The binder covers a patch of diadenosine hexaphosphate hydrolase from Alphaproteobacteria that is built around an arginine-rich strand. On one side lies a loop with both acidic and hydrophobic side chains, and on the other a helix with an exposed methionine. The binder is an antibody Fv. All structures and binding outcomes here come from computation, and none has been measured.

Target: MTNTMKRAWAEFVQPILRRPPEMQVAALCYRVTPKAEKQVLLITSRGTGRWIVPKGWPMDGKKAAEAALQEAWEEAGVTDCAAIEGHVGSYAYDKHLDHGYDAPVEVEVFKVRVKQLADIYPEHDQRTRRWVSPADAAEMVQEPGLKTILLEM

Starting design: VH: EVQLLESGGGLVQPGGSLRLSCAASGFTLRYSLMAWVRQAPGKGLEWVSRIDPRNGLTHYADSVKGRFTISRDNSKNTLYLQMNSLRAEDTAVYYCAGNVDLSGDPLNVLSDFYFDHWGQGTLVTVSS VL: DIQMTQSPSSLSASVGDRVTITCRASQSVYRFVAWYQQKPGKAPKLLIYKASNLQTGVPSRFSGSGSGTEFSLTISGLQPDDFATYYCQQDYGTPHTFGQGTKVEIK

Predicted starting complex, target first:
Amino acid sequence: MTNTMKRAWAEFVQPILRRPPEMQVAALCYRVTPKAEKQVLLITSRGTGRWIVPKGWPMDGKKAAEAALQEAWEEAGVTDCAAIEGHVGSYAYDKHLDHGYDAPVEVEVFKVRVKQLADIYPEHDQRTRRWVSPADAAEMVQEPGLKTILLEM
Amino acid sequence: EVQLLESGGGLVQPGGSLRLSCAASGFTLRYSLMAWVRQAPGKGLEWVSRIDPRNGLTHYADSVKGRFTISRDNSKNTLYLQMNSLRAEDTAVYYCAGNVDLSGDPLNVLSDFYFDHWGQGTLVTVSS
Amino acid sequence: DIQMTQSPSSLSASVGDRVTITCRASQSVYRFVAWYQQKPGKAPKLLIYKASNLQTGVPSRFSGSGSGTEFSLTISGLQPDDFATYYCQQDYGTPHTFGQGTKVEIK
Repeated sequence: MTNTMKRAWAEFVQPILRRPPEMQVAALCYRVTPKAEKQVLLITSRGTGRWIVPKGWPMDGKKAAEAALQEAWEEAGVTDCAAIEGHVGSYAYDKHLDHGYDAPVEVEVFKVRVKQLADIYPEHDQRTRRWVSPADAAEMVQEPGLKTILLEM
Repeated sequence: EVQLLESGGGLVQPGGSLRLSCAASGFTLRYSLMAWVRQAPGKGLEWVSRIDPRNGLTHYADSVKGRFTISRDNSKNTLYLQMNSLRAEDTAVYYCAGNVDLSGDPLNVLSDFYFDHWGQGTLVTVSS
Repeated sequence: DIQMTQSPSSLSASVGDRVTITCRASQSVYRFVAWYQQKPGKAPKLLIYKASNLQTGVPSRFSGSGSGTEFSLTISGLQPDDFATYYCQQDYGTPHTFGQGTKVEIK
């Protein structure tokens, strides 16, 4: 799309069309340490290296929570014996598109109690994973809604 | 008791190779974050390389990338640093260091890259 | 790479003094800073992790503070055993860079 077409889209088409945000699902993966402290599992994004929770698009034939657990497997090595503890909130972000255009995304967050982590998993060589306190996680992530979810843990 | 014991240092000519070993006792290397940190004479500390717990992904400082290889042998509980194409600026005391997991908990993916245990160091001198 | 800049590079102090060493990161490292003590001919020893947590076995006269880009190590009531070189280190990003060191000497 040329710069002129992007300007026309921004001026005349996009303000008239109110598109709903695209939806993703996320897994807020956590554990309780022997000292009874909660820790959350953060991963790095592949593009920018930002700290995020495991997340992805909904999957055909899966409930949202099951899709979130699948993303936790692929991106963080959380195995399928984990306990899904329900929906805990949502947050929004703007996904950068190749044309310099940002699209709004809403992310539905499911709390997952981790029982086992794999050493080798689909994205283990593309991402770093880190256990951090909920308070540290809230400072490390960028999205205000995700900060709120983390602080309420 | 956690102990880290380096060996394999010595005098080597530029362009040469040397393999450092770090024998670990009191913990299982596979579950710990392990690293090499060096210190040139009269200078500060420089991180060289690390190997991640469990999955064993390796990371290197730019100054050694392509020349040095970190590895571990979990059956011998030993960390290695293979140093090739050595240069005078590689002259340093080399420390084996780690963030050590004593829990044995399979969930304990160490996320901390500070070093709570250090070996005594082994000197590598690269000169003509 | 994240640069860690220590200040001062050296200082002279007497037993009983309160000394403070600072460390500045070139970008935010949140609370992911560690402090080490090193005596001549010895390996470094971890003192502080995650900016302010005292490592087991380290005397309580050592304390750390800071977040983001500015950090400090304070020794309250300097003892003969504390004359050494001190290093900060960020453990947020790769490479895990150290400051250049601060030598604390007897006045």

Numbering runs sequentially along each chain, with no antibody scheme. Binder residues carry VH or VL, and unlabelled residues are the target's. At the start, CDR-H2 faces the loop around D119, CDR-H3 and CDR-L3 meet the strand at R130, and CDR-L1 covers the helix. Each mutant is made from, and compared with, the template: the top design up to that point.

## Mutant 1: Aromatics near R130

Q: What happens with VH S111F and VL Y92F?

A: The pair is predicted to be very harmful. In the template, VH S111 in CDR-H3 lies against R130 and W131, VL Y92 in CDR-L3 rests on W51, and both hydrogen-bond to R130 through their backbones. The mutant cannot be placed reliably on the target, so its contacts are unknown. A ring may be too bulky for the serine's spot, though the lost tyrosine hydroxyl could also matter.

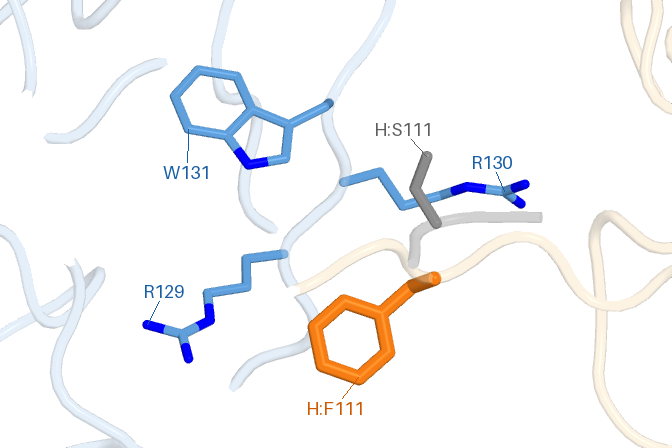
VH S111F near R129, R130 and W131, with the old side chain in gray, the new one in orange and target residues in blue. Each close-up shows one of several predicted models, with close polar atoms joined by dashes; a bond that most other predictions lack is treated as absent in the text.

## Mutant 2: Isoleucine in both chains

Q: How do VH L107I and VL F32I fare?

A: Together they are computed to be unfavorable. In CDR-H3, VH I107 keeps most of the leucine's contacts, trading K115 for R31. In CDR-L1, VL F32 covers R130, V132 and M140, whereas isoleucine only grazes R130 and M140. VL D91 also loses its backbone hydrogen bond to R130. Despite new CDR-H2 hydrogen bonds, the missing ring seems the likelier problem.

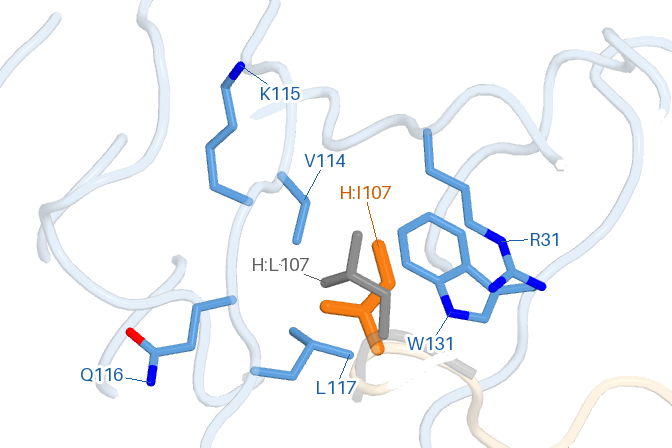
VH L107I with R31, V114 through L117, and W131.

## Mutant 3: Two VL loops

Q: What comes of VL Y30V with VL Q55E?

A: This mutant is computed to be strongly favorable and becomes the template. VL V30 in CDR-L1 touches E139 and M140, as the tyrosine does, while VL 55 in CDR-L2 stays off the target in either form. Meanwhile VL F32 reaches D136 and VL Y92 reaches M140. The smaller valine may let these rings settle against the helix, but the two mutations are not tested separately.

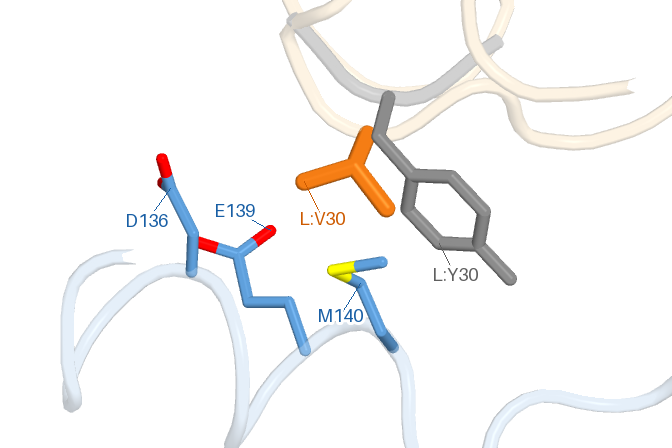
VL Y30V beside D136, E139 and M140.

## Mutant 4: Branching in CDR-H3

Q: What is the effect of VH L110I and VH S111T?

A: The pair is predicted to be harmless, with no real gain, so the template stays. VH 110 loses its backbone hydrogen bond with W131, and VH D105 its salt bridge with R31. VH T111 gives up the serine's bond to R130, but lies against R129 and R130 and bonds to the W131 backbone. Gains and losses appear to cancel.

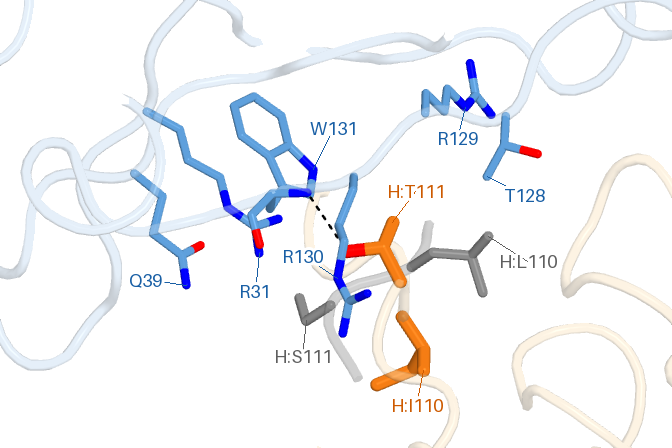
VH S111T and VH L110I with R31, Q39 and the strand from T128 to W131.

## Mutant 5: Across three loops

Q: Where do VH R54H, VH D112E and VL V30L lead?

A: The prediction is that they are very harmful. In CDR-H2, VH R54 forms a salt bridge with D119, which the shorter, mostly neutral histidine replaces with a hydrogen bond. VH 112 in CDR-H3 loses a faint contact with R130. VL L30 keeps E139 but not M140, and VH L107 leaves R31. The lost charge pair is a plausible cause, among several.

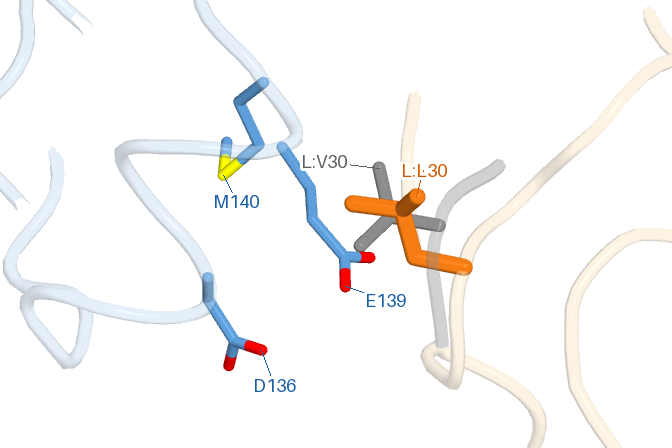
VL V30L beside D136, E139 and M140.

## Mutant 6: At the margins

Q: What about VH N55S, VH V109A and VL T94I?

A: They are predicted to be helpful, and all three enter the template. VH 55 in CDR-H2 only brushes the target around D119 and H124, before and after. VH A109 in CDR-H3 gives up the valine's contacts with L117 and R129, and VL 94 in CDR-L3 stays out of reach. Elsewhere, VL V30 loses M140, but VH R50 and VH D52 gain hydrogen bonds to T128, and VH R54 gains one to the L117 backbone. Smaller side chains may let CDR-H2 sit closer.

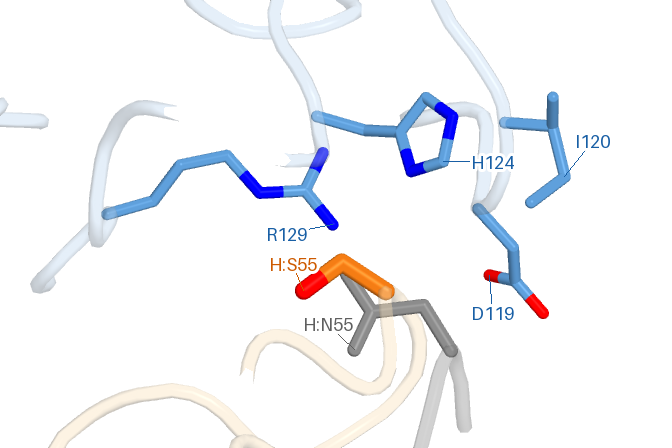
VH N55S near D119, I120, H124 and R129.

## Mutant 7: Serine and methionine

Q: How does the design respond to VH R54S and VL F32M?

A: The combination is computed to be unfavorable. VH S54 hydrogen-bonds to D119 but lacks the arginine's salt bridge and its bond to L117. Removing a positive charge near R129 and gaining a salt bridge from VH D112 to R130 apparently do not compensate. VL M32 keeps R130 and M140 but misses D136, and CDR-H3 loses contacts with R31 and Q116.

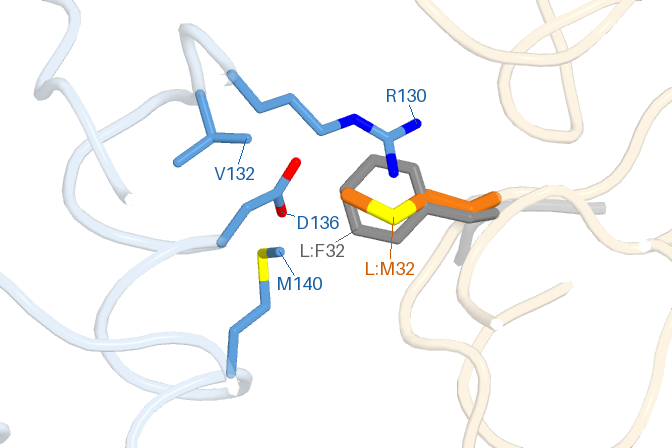
VL F32M with R130, V132, D136 and M140.

## Mutant 8: CDR-H2 and CDR-L3

Q: What follows from VH S55N, VH L57G and VL I94N?

A: These mutations are predicted to be harmful. The restored VH N55 leans on D119, while glycine removes the side chain that VH L57 lays against D125 and R127. VL 94 remains out of contact. The hydrogen bonds to T128 and L117 gained in mutant 6 disappear, suggesting that VH 55 or VH 57 helps position CDR-H2.

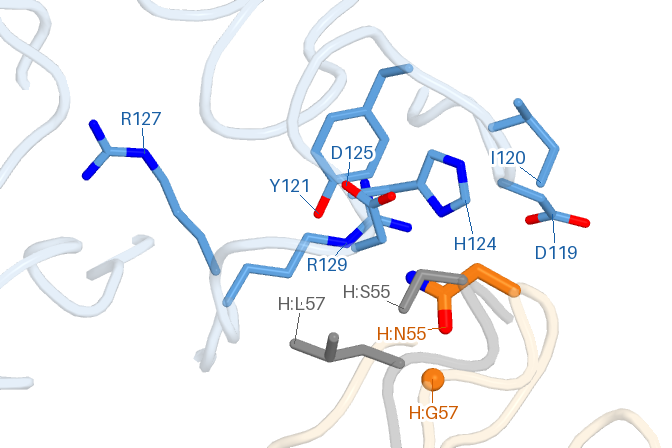
VH S55N and VH L57G near D119, H124, D125, R127 and R129.

## Mutant 9: CDR-H3 and CDR-L1

Q: What do VH D105T, VH L107G and VL F32L do?

A: They are computed to be strongly unfavorable. VH T105 cannot form the aspartate's salt bridge with R31. VH L107 nestles among R31, Q116 and L117 and bonds to W131 through its backbone, whereas glycine offers only a backbone bond with L117. VL L32 misses D136, and CDR-H2 loses bonds to T128 and L117. Stripping away hydrophobic bulk probably contributes.

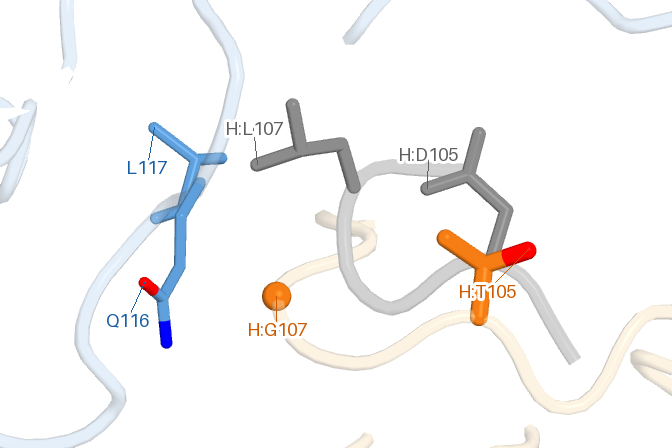
VH L107G and VH D105T with Q116 and L117, the old binder laid onto the new pose.

## Mutant 10: Two VH loops

Q: How do VH D52V and VH L107Y turn out?

A: The computed effect is unfavorable. In CDR-H2, the nonpolar VH V52 cannot keep the hydrogen bond to T128. VH Y107 touches K115 and Q116 but loses R31, L117 and the bond to W131, although VH S111 picks up a bond to that tryptophan. The ring may fit this niche less well than leucine.

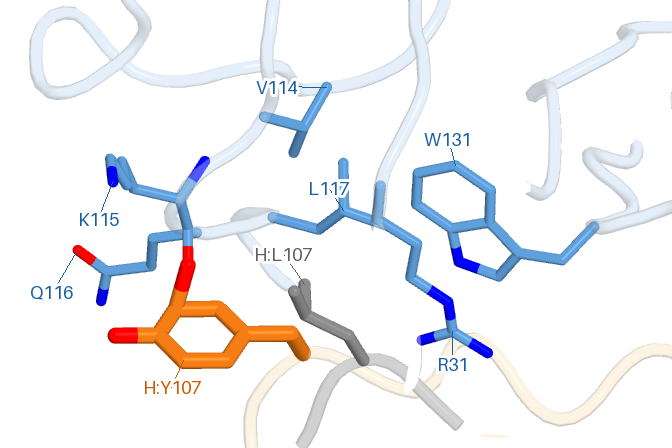
VH L107Y with R31, V114 through L117, and W131.

## Mutant 11: CDR-H3 and CDR-L3

Q: What is the result of VH S111Y with VL Y92W?

A: This pair is predicted to be very harmful. The template's VH S111 bonds to R130, and VL Y92 bonds to W51 while resting on W51 and M140. No trustworthy binding arrangement emerges for the mutant. As in mutant 1, crowding at VH 111 is plausible, but both mutants also change VL 92.

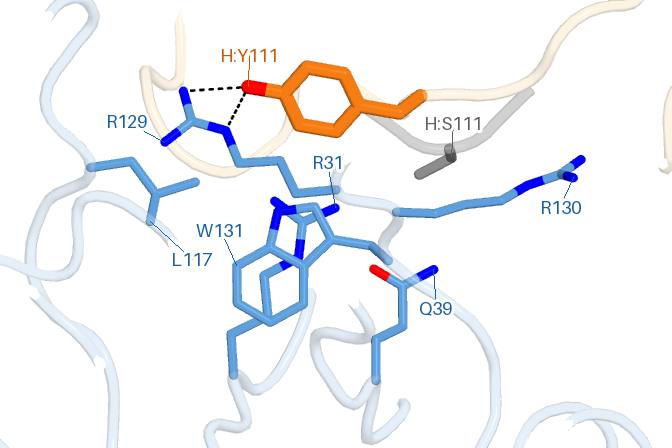
VH S111Y near R31, L117 and R129 through W131.

## Mutant 12: Same charges, new shapes

Q: What changes with VH D52E and VL R31K?

A: The pair is computed to be neutral and is not kept. VH E52 touches T128 without the aspartate's hydrogen bond, and VH R50 loses its own bond there. In CDR-L1, VL R31 forms salt bridges with D136 and E139, while lysine merely skims D136. The contacts do not explain why these losses cost so little.

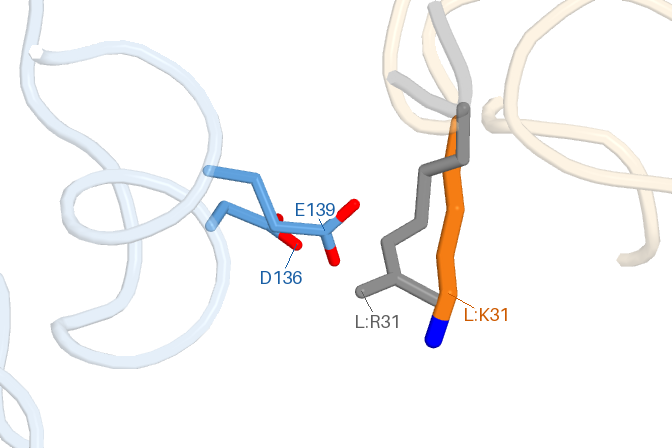
VL R31K beside D136 and E139.

## Mutant 13: Glycine and proline

Q: What do VL G93S and VL P95K bring?

A: They are predicted to be helpful, and both join the template. Neither CDR-L3 position touches the target, before or after. Yet VL Y92 gains a backbone hydrogen bond to R130, VL I94 reaches T44, and VH D52 settles against T128 as VH R50 loses its bond there. Glycine and proline strongly influence backbone shape, so replacing them may reposition the loop.

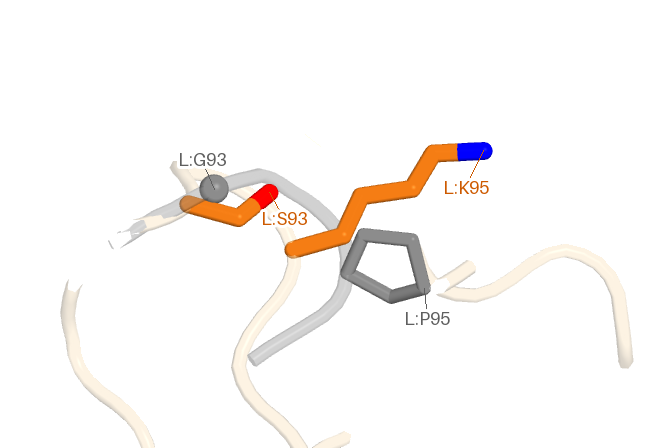
VL G93S and VL P95K, with no target residue close enough to be drawn.

## Mutant 14: Asparagines in CDR-H3

Q: What happens with VH D105N and VH S111N?

A: The prediction is harmless but no better, so the template stands. VH N105 loses the salt bridge with R31, and VH N111 swaps the bond to R130 for contact with W131. As in mutant 4, that salt bridge looks dispensable, and a modest polar side chain fits at VH 111.

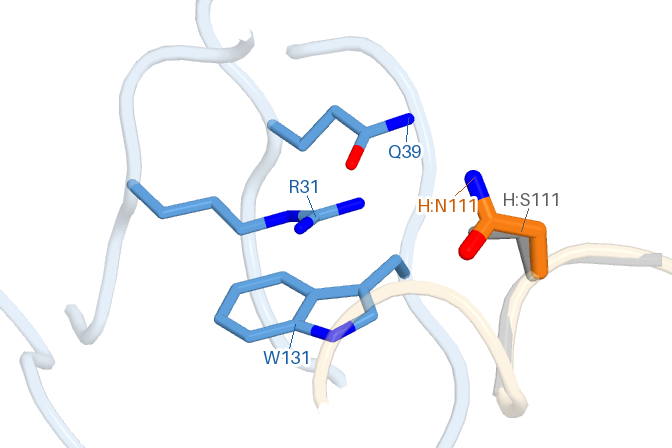
VH S111N near R31, Q39 and W131.

## What the target wants

Mutant 13 is the best design overall, computed to be far more favorable than the start, with a confidently predicted interface. It carries VH N55S and V109A, plus VL Y30V, Q55E, G93S, T94I and P95K.

Final design: VH: EVQLLESGGGLVQPGGSLRLSCAASGFTLRYSLMAWVRQAPGKGLEWVSRIDPRSGLTHYADSVKGRFTISRDNSKNTLYLQMNSLRAEDTAVYYCAGNVDLSGDPLNALSDFYFDHWGQGTLVTVSS VL: DIQMTQSPSSLSASVGDRVTITCRASQSVVRFVAWYQQKPGKAPKLLIYKASNLETGVPSRFSGSGSGTEFSLTISGLQPDDFATYYCQQDYSIKHTFGQGTKVEIK

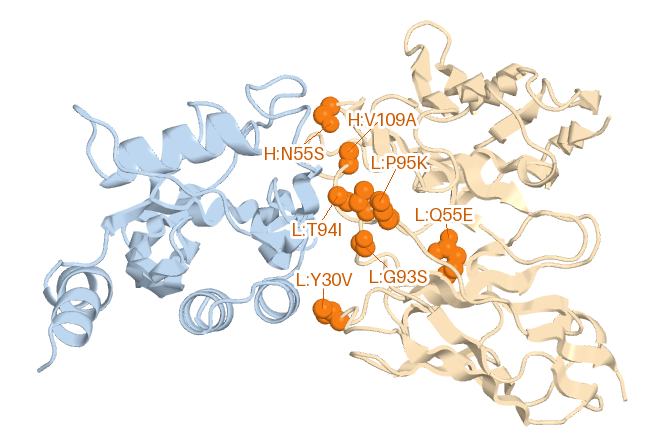
The final complex, with the target in pale blue, the binder in pale orange and the side chains that differ from the start as orange spheres.

The predictions favor a binder that grips R130 and W131 with backbone hydrogen bonds from CDR-H3 and CDR-L3, backed by a salt bridge from VL D91 to R130. Around that core, they favor leucine at VH 107 against R31 and L117, phenylalanine at VL 32 across R130, D136 and M140, and tyrosine at VL 92 on W51. On the loop side, they favor arginine at VH 54 for D119, leucine at VH 57 for D125 and R127, and an acidic residue at VH 52 near T128.

The predicted gains come with smaller side chains at VL 30, VH 55 and VH 109, and with changes to CDR-L3 that act indirectly. Since every mutant combines mutations, each single-position preference is an inference. On that footing, the predictions argue against a ring at VH 111, against replacing the rings at VL 32 and VL 92, and against giving up VH R54 or VH L107.